The starting design is a 118-residue nanobody that rests its CDRs and part of its framework against a helix and neighbouring loops of the target, a response regulatory domain-containing protein from unclassified Nitrospirota.

Target sequence: MLVAEDSLTGLKLIEKALADAGYETVTATDGEEADRKIRTEPLDAAIIDIVMPKKNGYQVCRELRKDPNYQYLPIIFISSKNEASDRIWGLRQGANEYLVKPFQMTDLVNTLRKYIPIS

Starting nanobody: EVQLQESGGGLVQAGGSLRLSCAASGSIANFFFMGWYRQAPGKQREVVAVITRSGSTIYVDSVKGRFTISRDNAKNTVYLQMNSLKPEDTAVYYCNVAQKPDDDSEEWGKGTLVTVSS

Predicted complex (target, then binder):
């Protein structure tokens, strides 16, 4: 799965949690890198920080949803914004879920399980 | 293509309860999200509550703890249980669904009037 986060500390924490749960990760540190990697890598899901350089998470998500190949790719937003209006707006941009920072890594993994079937 | 029909609105005293229903003409099991909105006289339509396909729910602060959104996929119906109603909850309540994550043709119901008297 892809993890797009412009904080190197945050990125490493998420990568480690996902690796410990048995997931392979592809990382990006800005929105243009995230968009490119989602379209070129074989991904089962994407975790996207809303605030990123070059292209924010809302833009990445909205553009992906316009492409039929990515219409149903599971997308989880992460952000420090915790108001209901921000969270609902994120879902209307096409994200499946919205996690508010700081979040427990177990919550992230459990959220992913809702969208990635256990074989 | 999907048609929505709201019901359950009416006049109620402050502190009372109402349950709104939104019946869909087709299957709702795979809808991207479903939600309730409201519009008070002279105001913009505002979100009240949303439920995602996975069952995650989000409420605006003004209704949190008083309103509960739910859905019954077998009946193709979304509900809004409204408890501890206040006069400021008076509005036309609208059901909205998104069949796909990028659904530009978001489906809206006709609305149901809720009036809460003091």
């Amino acid at each position: 799965m892809l993890v797009a986060e412009d904080s190197l500390t945050g990125l490493k924490l998420i990568e480690k949690a996902l690796a410990d749960a048995g997931y392979e990760t592809v990382t990006a540190t800005d929105g243009e890198e995230a968009d490119r990697k989602i379209r070129t890598e074989p991904l089962d899901a994407a975790i996207i920080d809303i605030v990123m350089p070059k292209k924010n998470g809302y833009q990445v998500c909205r553009e992906l949803r316009k492409d039929p190949n990515y219409q149903y790719l599971p997308i989880i937003f992460i952000s420090s914004k915790n108001e209901a209006s921000d969270r609902i707006w994120g879902l209307r941009q096409g994200a499946n879920e919205y996690l508010v920072k700081p979040f427990q890594m177990t919550d992230l993994v459990n959220t992913l399980r809702k969208y990635i079937p256990i074989s | 293509e999907v048609q929505l029909q709201e019901s359950g609105g009416g006049l109620v005293q402050a502190g009372g309860s109402l349950r709104l229903s939104c019946a869909a003409s087709g299957s709702i099991a795979n809808f991207f999200f479903m939600g309730w909105y409201r519009q008070a006289p002279g105001k913009q339509r505002e979100v009240v509550a949303v439920i995602t396909r996975s069952g995650s729910t989000i409420y605006v602060d003004s209704v949190k703890g008083r309103f509960t959104i739910s859905r019954d996929n077998a009946k193709n119906t979304v509900y809004l249980q409204m408890n501890s109603l206040k006069p400021e909850d008076t509005a036309v309540y609208y059901c909205n669904v998104a069949q796909k994550p990028d659904d530009d043709s978001e489906e809206w119901g006709k609305g149901t009037l809720v009036t809460v008297s003091s």

Numbering is sequential along each chain, not an antibody scheme. Binder V47, V50 and I58 gather around target I88, while binder F33, Y37 and E106 hold target R92. CDR2 hydrogen-bonds to target E97, and CDR3 leans on target R65. All structures and binding changes here come from computation, with nothing measured at the bench.

## Round 1

The mutations are S to F at position 54 and I to A at 58. S54 hydrogen-bonds to target E97 and Y115; I58 touches target A84, R87, I88 and L91. With this pair, the predicted hold on the target is about unchanged, so the starting design remains the parent, the one to beat. The pose shifts: F54 meets target R65 and N96, and A58 retains target R87 and I88. New packing may offset lost hydrogen bonds.

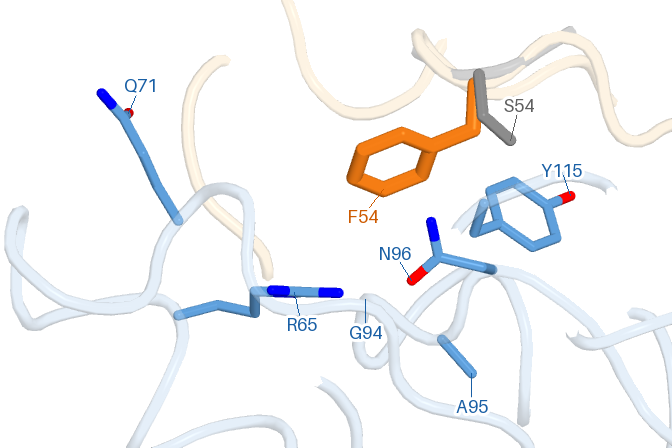
S to F at 54 near target R65 and N96, with the old side chain gray, the new orange and target residues blue. Only one of the repeated predictions is pictured each time, with dashes for its possible hydrogen bonds; a bond that most other predictions lack is treated as absent in the text.

## Round 2

Next come T to H at position 52, R to M at 53, S to E at 54 and K to L at 100. Only S54 has firm contacts, with target E97 and Y115. Predicted binding worsens sharply. No reliable pose emerges, though a glutamate beside target E97 could be repelled.

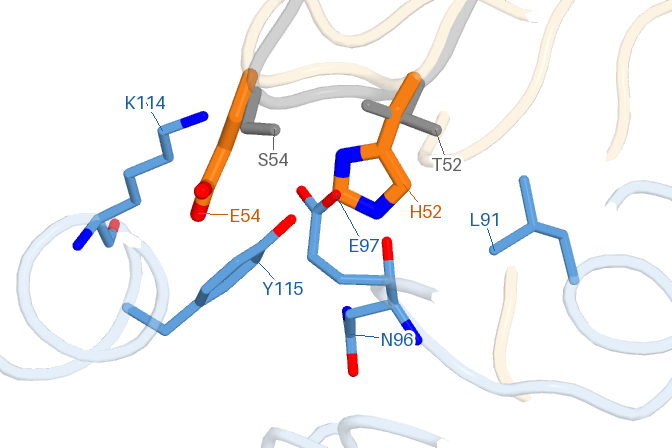
S to E at 54 and T to H at 52, overlaid near target E97.

## Round 3

F32 lies against target G94, A95 and N96, while binder T52 and N96 only graze the surface. Given F to M at position 32, T to V at 52 and N to Q at 96, the binder is predicted to bind worse. Its placement is too uncertain to show why.

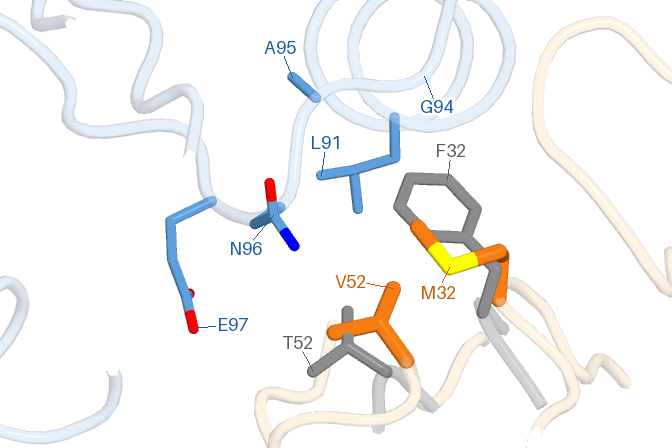
F to M at 32 and T to V at 52, with target L91 and G94.

## Round 4

This variant has F to S at position 33, S to N at 54, S to Y at 56 and D to F at 102. F33 covers target R92, both serines bond to target E97, and D102 contacts target R65 and Q71. Its computed binding is judged far worse than the parent's. The pose is unresolved, perhaps because several anchors change together.

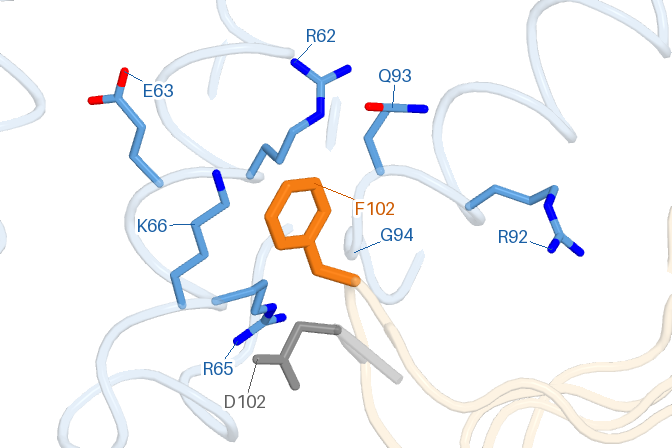
D to F at 102, overlaid near target R62, R65 and K66.

## Round 5

The mutations are S to A at position 56, I to F at 58, Y to V at 59 and P to F at 101. S56 bonds to target E97, I58 sits on the helix, Y59 grazes it, and P101 touches target R65, Q71, Y72 and G94. Once these are in, expected affinity is much lower. There is no dependable pose; the added rings may not fit.

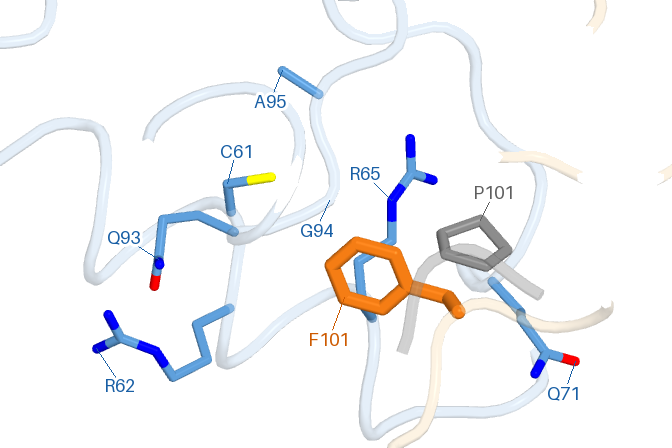
P to F at 101, overlaid near target R65 and Q93.

## Round 6

Here F to L at position 32 joins S to F at 54, S to T at 56 and A to L at 98. F32 lies on the target's G94 loop, the serines bond to target E97, and A98 has no stable partner. With these mutations, the modelled grip tightens, and this becomes the parent.

In a shifted pose, L32 touches target G94, F54 covers target R65, A95 and N96, and L98 reaches target R92. T56 meets target L91 and bonds to the target's N96 backbone. Nonpolar packing along the arginine stems plausibly helps, though no mutation is isolated.

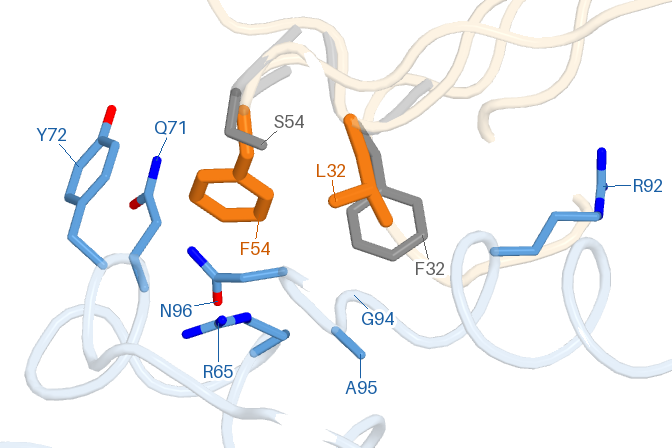
S to F at 54 and F to L at 32, with target R65, G94 and N96.

## Round 7

The mutations are F to L at position 33, T to I at 57 and I to A at 58. F33 touches target I88, L91 and R92, I58 touches target R87, I88 and L91, and T57 has no lasting contact. Predicted binding improves, and all three carry forward. L33 keeps target L91 and R92, A58 keeps target I88, and the I57 backbone bonds to target R87. Smaller side chains may let CDR2 settle against the helix.

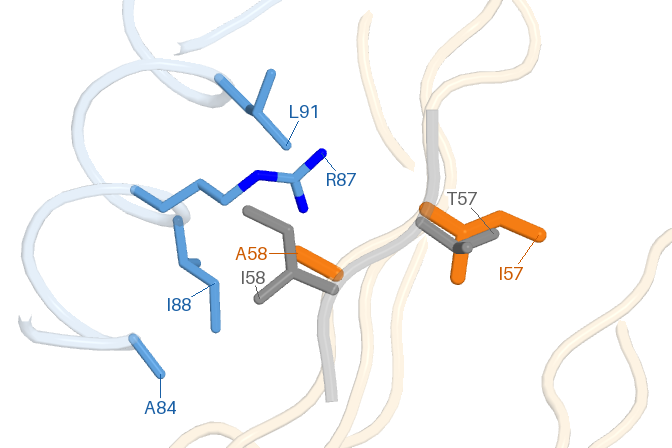
I to A at 58 and T to I at 57, beside target R87 and I88.

## Round 8

L32 touches target G94, V50 target I88, and F54 target R65, Y72 and N96. If the binder gets L to D at position 32, V to T at 50 and F to V at 54, it is expected to bind far worse. No clear pose forms, possibly because all three sites lose nonpolar surface.

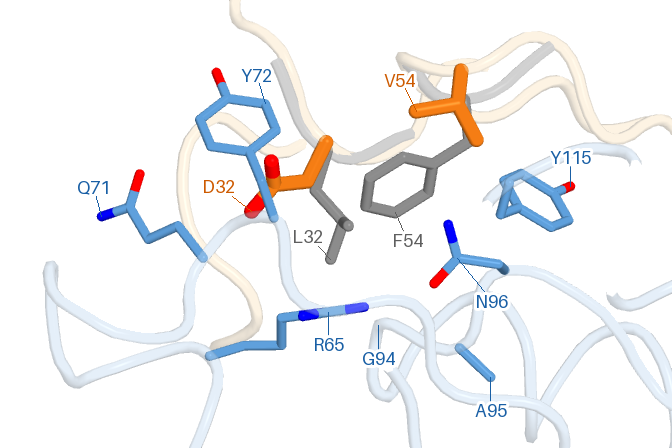
F to V at 54 and L to D at 32, overlaid near target R65 and G94.

## Round 9

This variant combines L to D at position 32, F to H at 54 and N to L at 96. L32 and F54 flank the target's G94 loop, and binder N96 hydrogen-bonds to target R92. Against the parent, its modelled binding is judged much worse. The pose is uncertain, but burying an aspartate and giving up a hydrogen bond could both be costly.

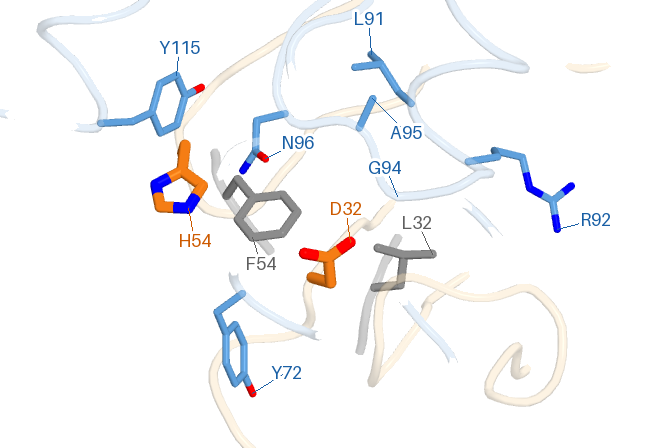
F to H at 54 and L to D at 32, with target Y72 and G94.

## Round 10

Now F to H at position 54 comes with P to D at 101 and E to I at 106. F54 and P101 both press on target R65, and E106 forms a salt bridge with target R92. Once these are in, predicted affinity is far lower. No trustworthy pose results; losing the salt bridge is one candidate cause.

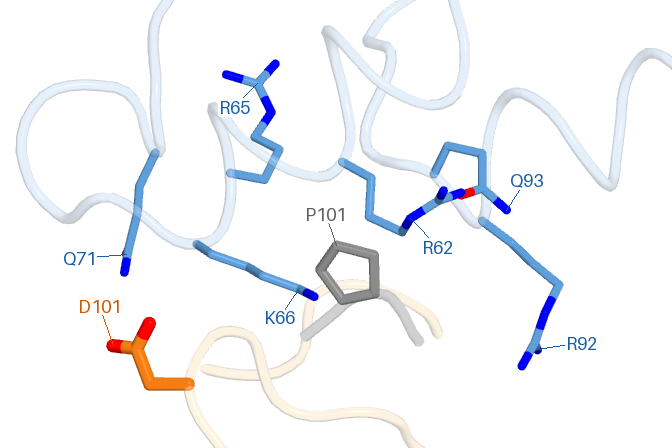
P to D at 101, overlaid near target R62, R65 and Q93.

## Round 11

The mutations are L to G at position 33, T to R at 56 and P to A at 101. L33 and T56 share target L91, while P101 touches target R62, R65 and Q93. With them, the computed hold loosens greatly. The binder finds no definite placement, perhaps because the packing around target L91 is disrupted.

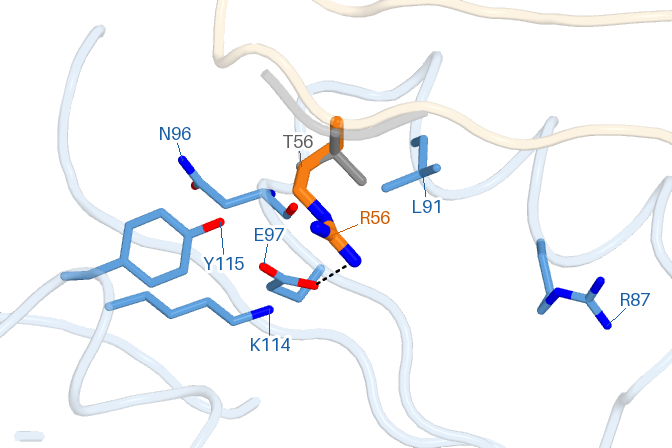
T to R at 56, with target L91, N96 and E97.

## Round 12

This round tests L to H at position 32, R to Q at 53 and P to Q at 101. L32 touches target G94, R53 bonds to the target's Q71 backbone, and P101 spans target R62, R65 and Q93. Predicted binding worsens markedly. H32 bonds to the target's L91 backbone and Q101 to target R65, while Q53 disengages. The new hydrogen bonds apparently cannot repay the lost contacts.

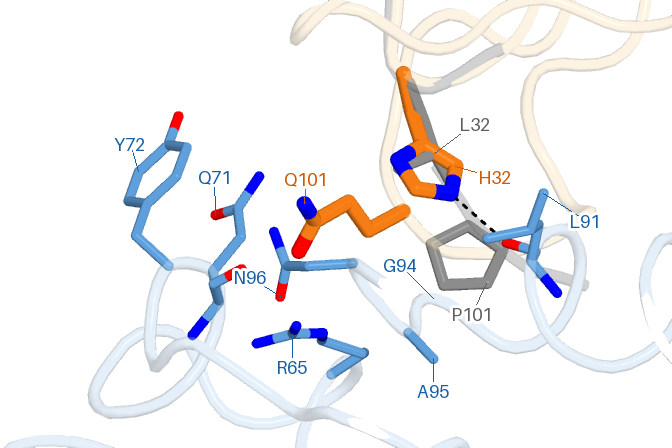
P to Q at 101 and L to H at 32, with target R65 and L91.

## Round 13

N30 bonds to target Y72, Y59 skims the helix, L98 lies on target R92, and P101 sits by target R65. Given N to D at position 30, Y to W at 59, L to Q at 98 and P to T at 101, the binder is predicted to bind worse. Most contacts persist, and Q98 hydrogen-bonds to target R92 as binder N96 lets go. Leucine's greasiness or proline's rigidity may be missed.

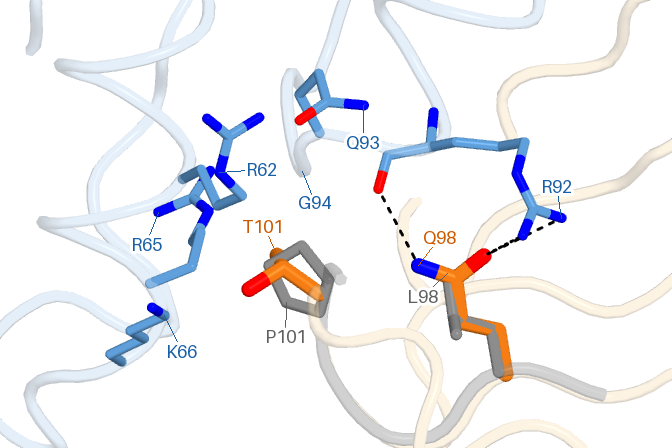
P to T at 101 and L to Q at 98, with target R65 and R92.

## Round 14

This variant carries L to Q at position 32, N to S at 96 and D to T at 102. L32 touches target G94, binder N96 bonds to target R92, and D102 brushes target R62. Its predicted binding is judged roughly equivalent, and the parent stays. Q32 bonds to the target's L91 backbone and T102 meets target K66, perhaps balancing the hydrogen bonds lost at target R92.

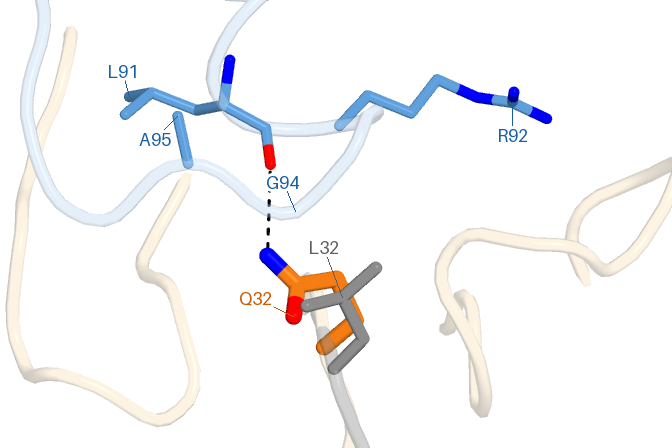
L to Q at 32, with target L91 and G94.

## Round 15

The mutations are R to Y at position 53, Y to M at 59 and D to P at 102. R53 bonds to the target's Q71 backbone; the others make only glancing contact. Once they are in, expected affinity is much lower. P102 reaches target K66, but Y53 has no stable partner and binder N96 releases target R92. R53 may be useful despite sitting near the positive target R65.

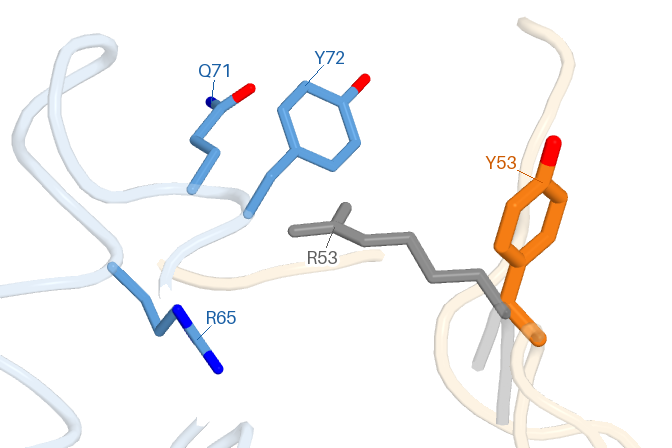
R to Y at 53, with target R65, Q71 and Y72.

## Round 16

Here the mutations are L to P at position 32 and I to P at 57. L32 touches target G94, and the I57 backbone bonds to target R87. With both prolines, the predicted hold is essentially unchanged, and the parent stays. Each only grazes the target, but the pose shifts, bringing T52 to target E97 and F54 to target K114, which may compensate.

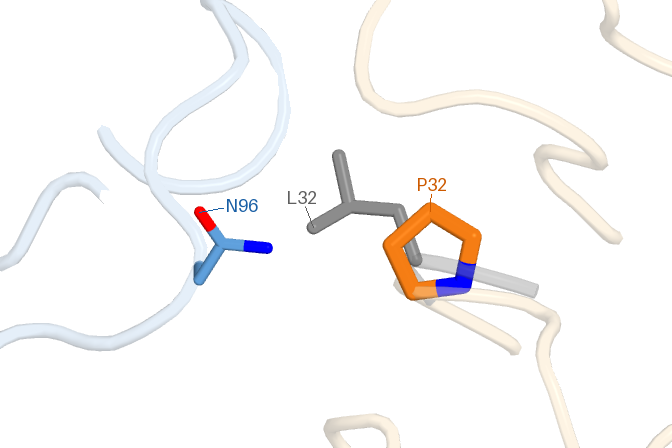
L to P at 32, beside target N96.

## Round 17

This round brings A to V at position 58, L to R at 98, Q to K at 99 and D to E at 103. A58 touches target I88 and L98 target R92; the others have no regular contact. Modelled binding worsens. V58 touches more of the helix, but R98 crowds target R92, which loses its bonds to binder Y37, N96 and E106. Charge repulsion is a likely cause.

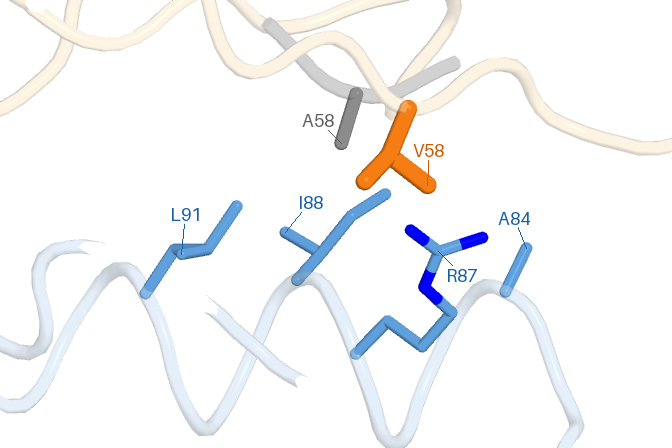
A to V at 58, with target A84, R87 and I88.

## Round 18

Neither K100 nor D103 holds the target steadily. If the binder gets K to L at position 100 and D to P at 103, it is expected to bind better, and this becomes the parent. L100 merely brushes target R65 and P103 stays clear, so the contacts do not explain the gain. A stiffer CDR3 is one possibility.

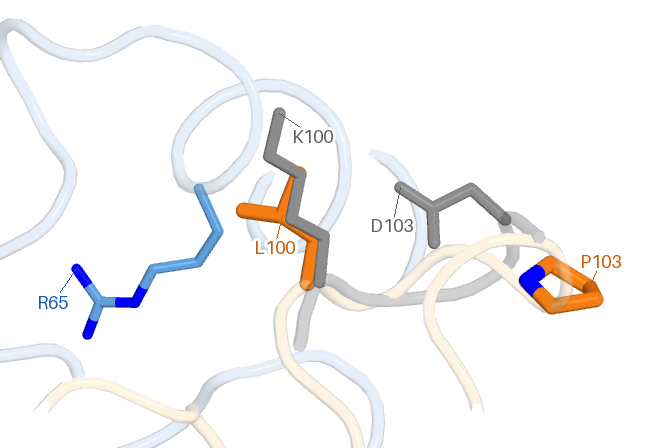
K to L at 100 and D to P at 103, with target R65.

## Round 19

This variant has L to R at position 33, R to E at 53, P to Y at 101 and E to D at 106. L33 and E106 hold target R92, R53 contacts target Q71 and Y72, and P101 rests on target R65. Its computed binding is judged far worse than the parent's. No credible pose appears; an arginine beside target R92 may contribute.

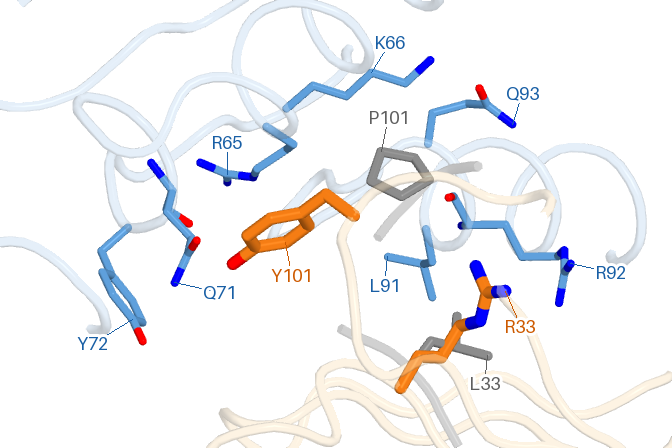
P to Y at 101 and L to R at 33, overlaid near target R65 and R92.

## What the target wants

The best design combines rounds 6, 7 and 18. Its interface is confidently modelled, and it is predicted to bind far better than the start.

Final nanobody: EVQLQESGGGLVQAGGSLRLSCAASGSIANFLLMGWYRQAPGKQREVVAVITRFGTIAYVDSVKGRFTISRDNAKNTVYLQMNSLKPEDTAVYYCNVLQLPDPDSEEWGKGTLVTVSS

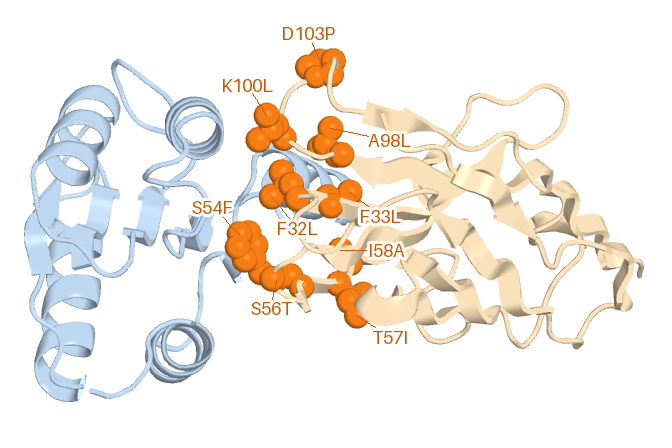
The final complex, with the target pale blue, the binder pale orange and side chains changed from the start as orange spheres.

The predictions favor compact, largely nonpolar side chains over target I88 and L91, supplied by binder L33, V47, V50, T52, T56 and A58. Target R92 is best met from several sides, with packing from binder L33 and L98, hydrogen bonds from binder Y37 and N96, and a salt bridge from binder E106.

Around target R65 and the nearby loops, they favor a phenyl ring at binder position 54, arginine at 53 and proline at 101. Every variant replacing one of these is predicted to fare worse, though always with other mutations present. Binder L100 and P103 help as a pair, while position 32 can accept glutamine or proline in the combinations tried.

The predictions argue against positive charge beside target R92, acidic residues at binder positions 32 or 54, and assuming that an extra hydrogen bond will pay for lost packing.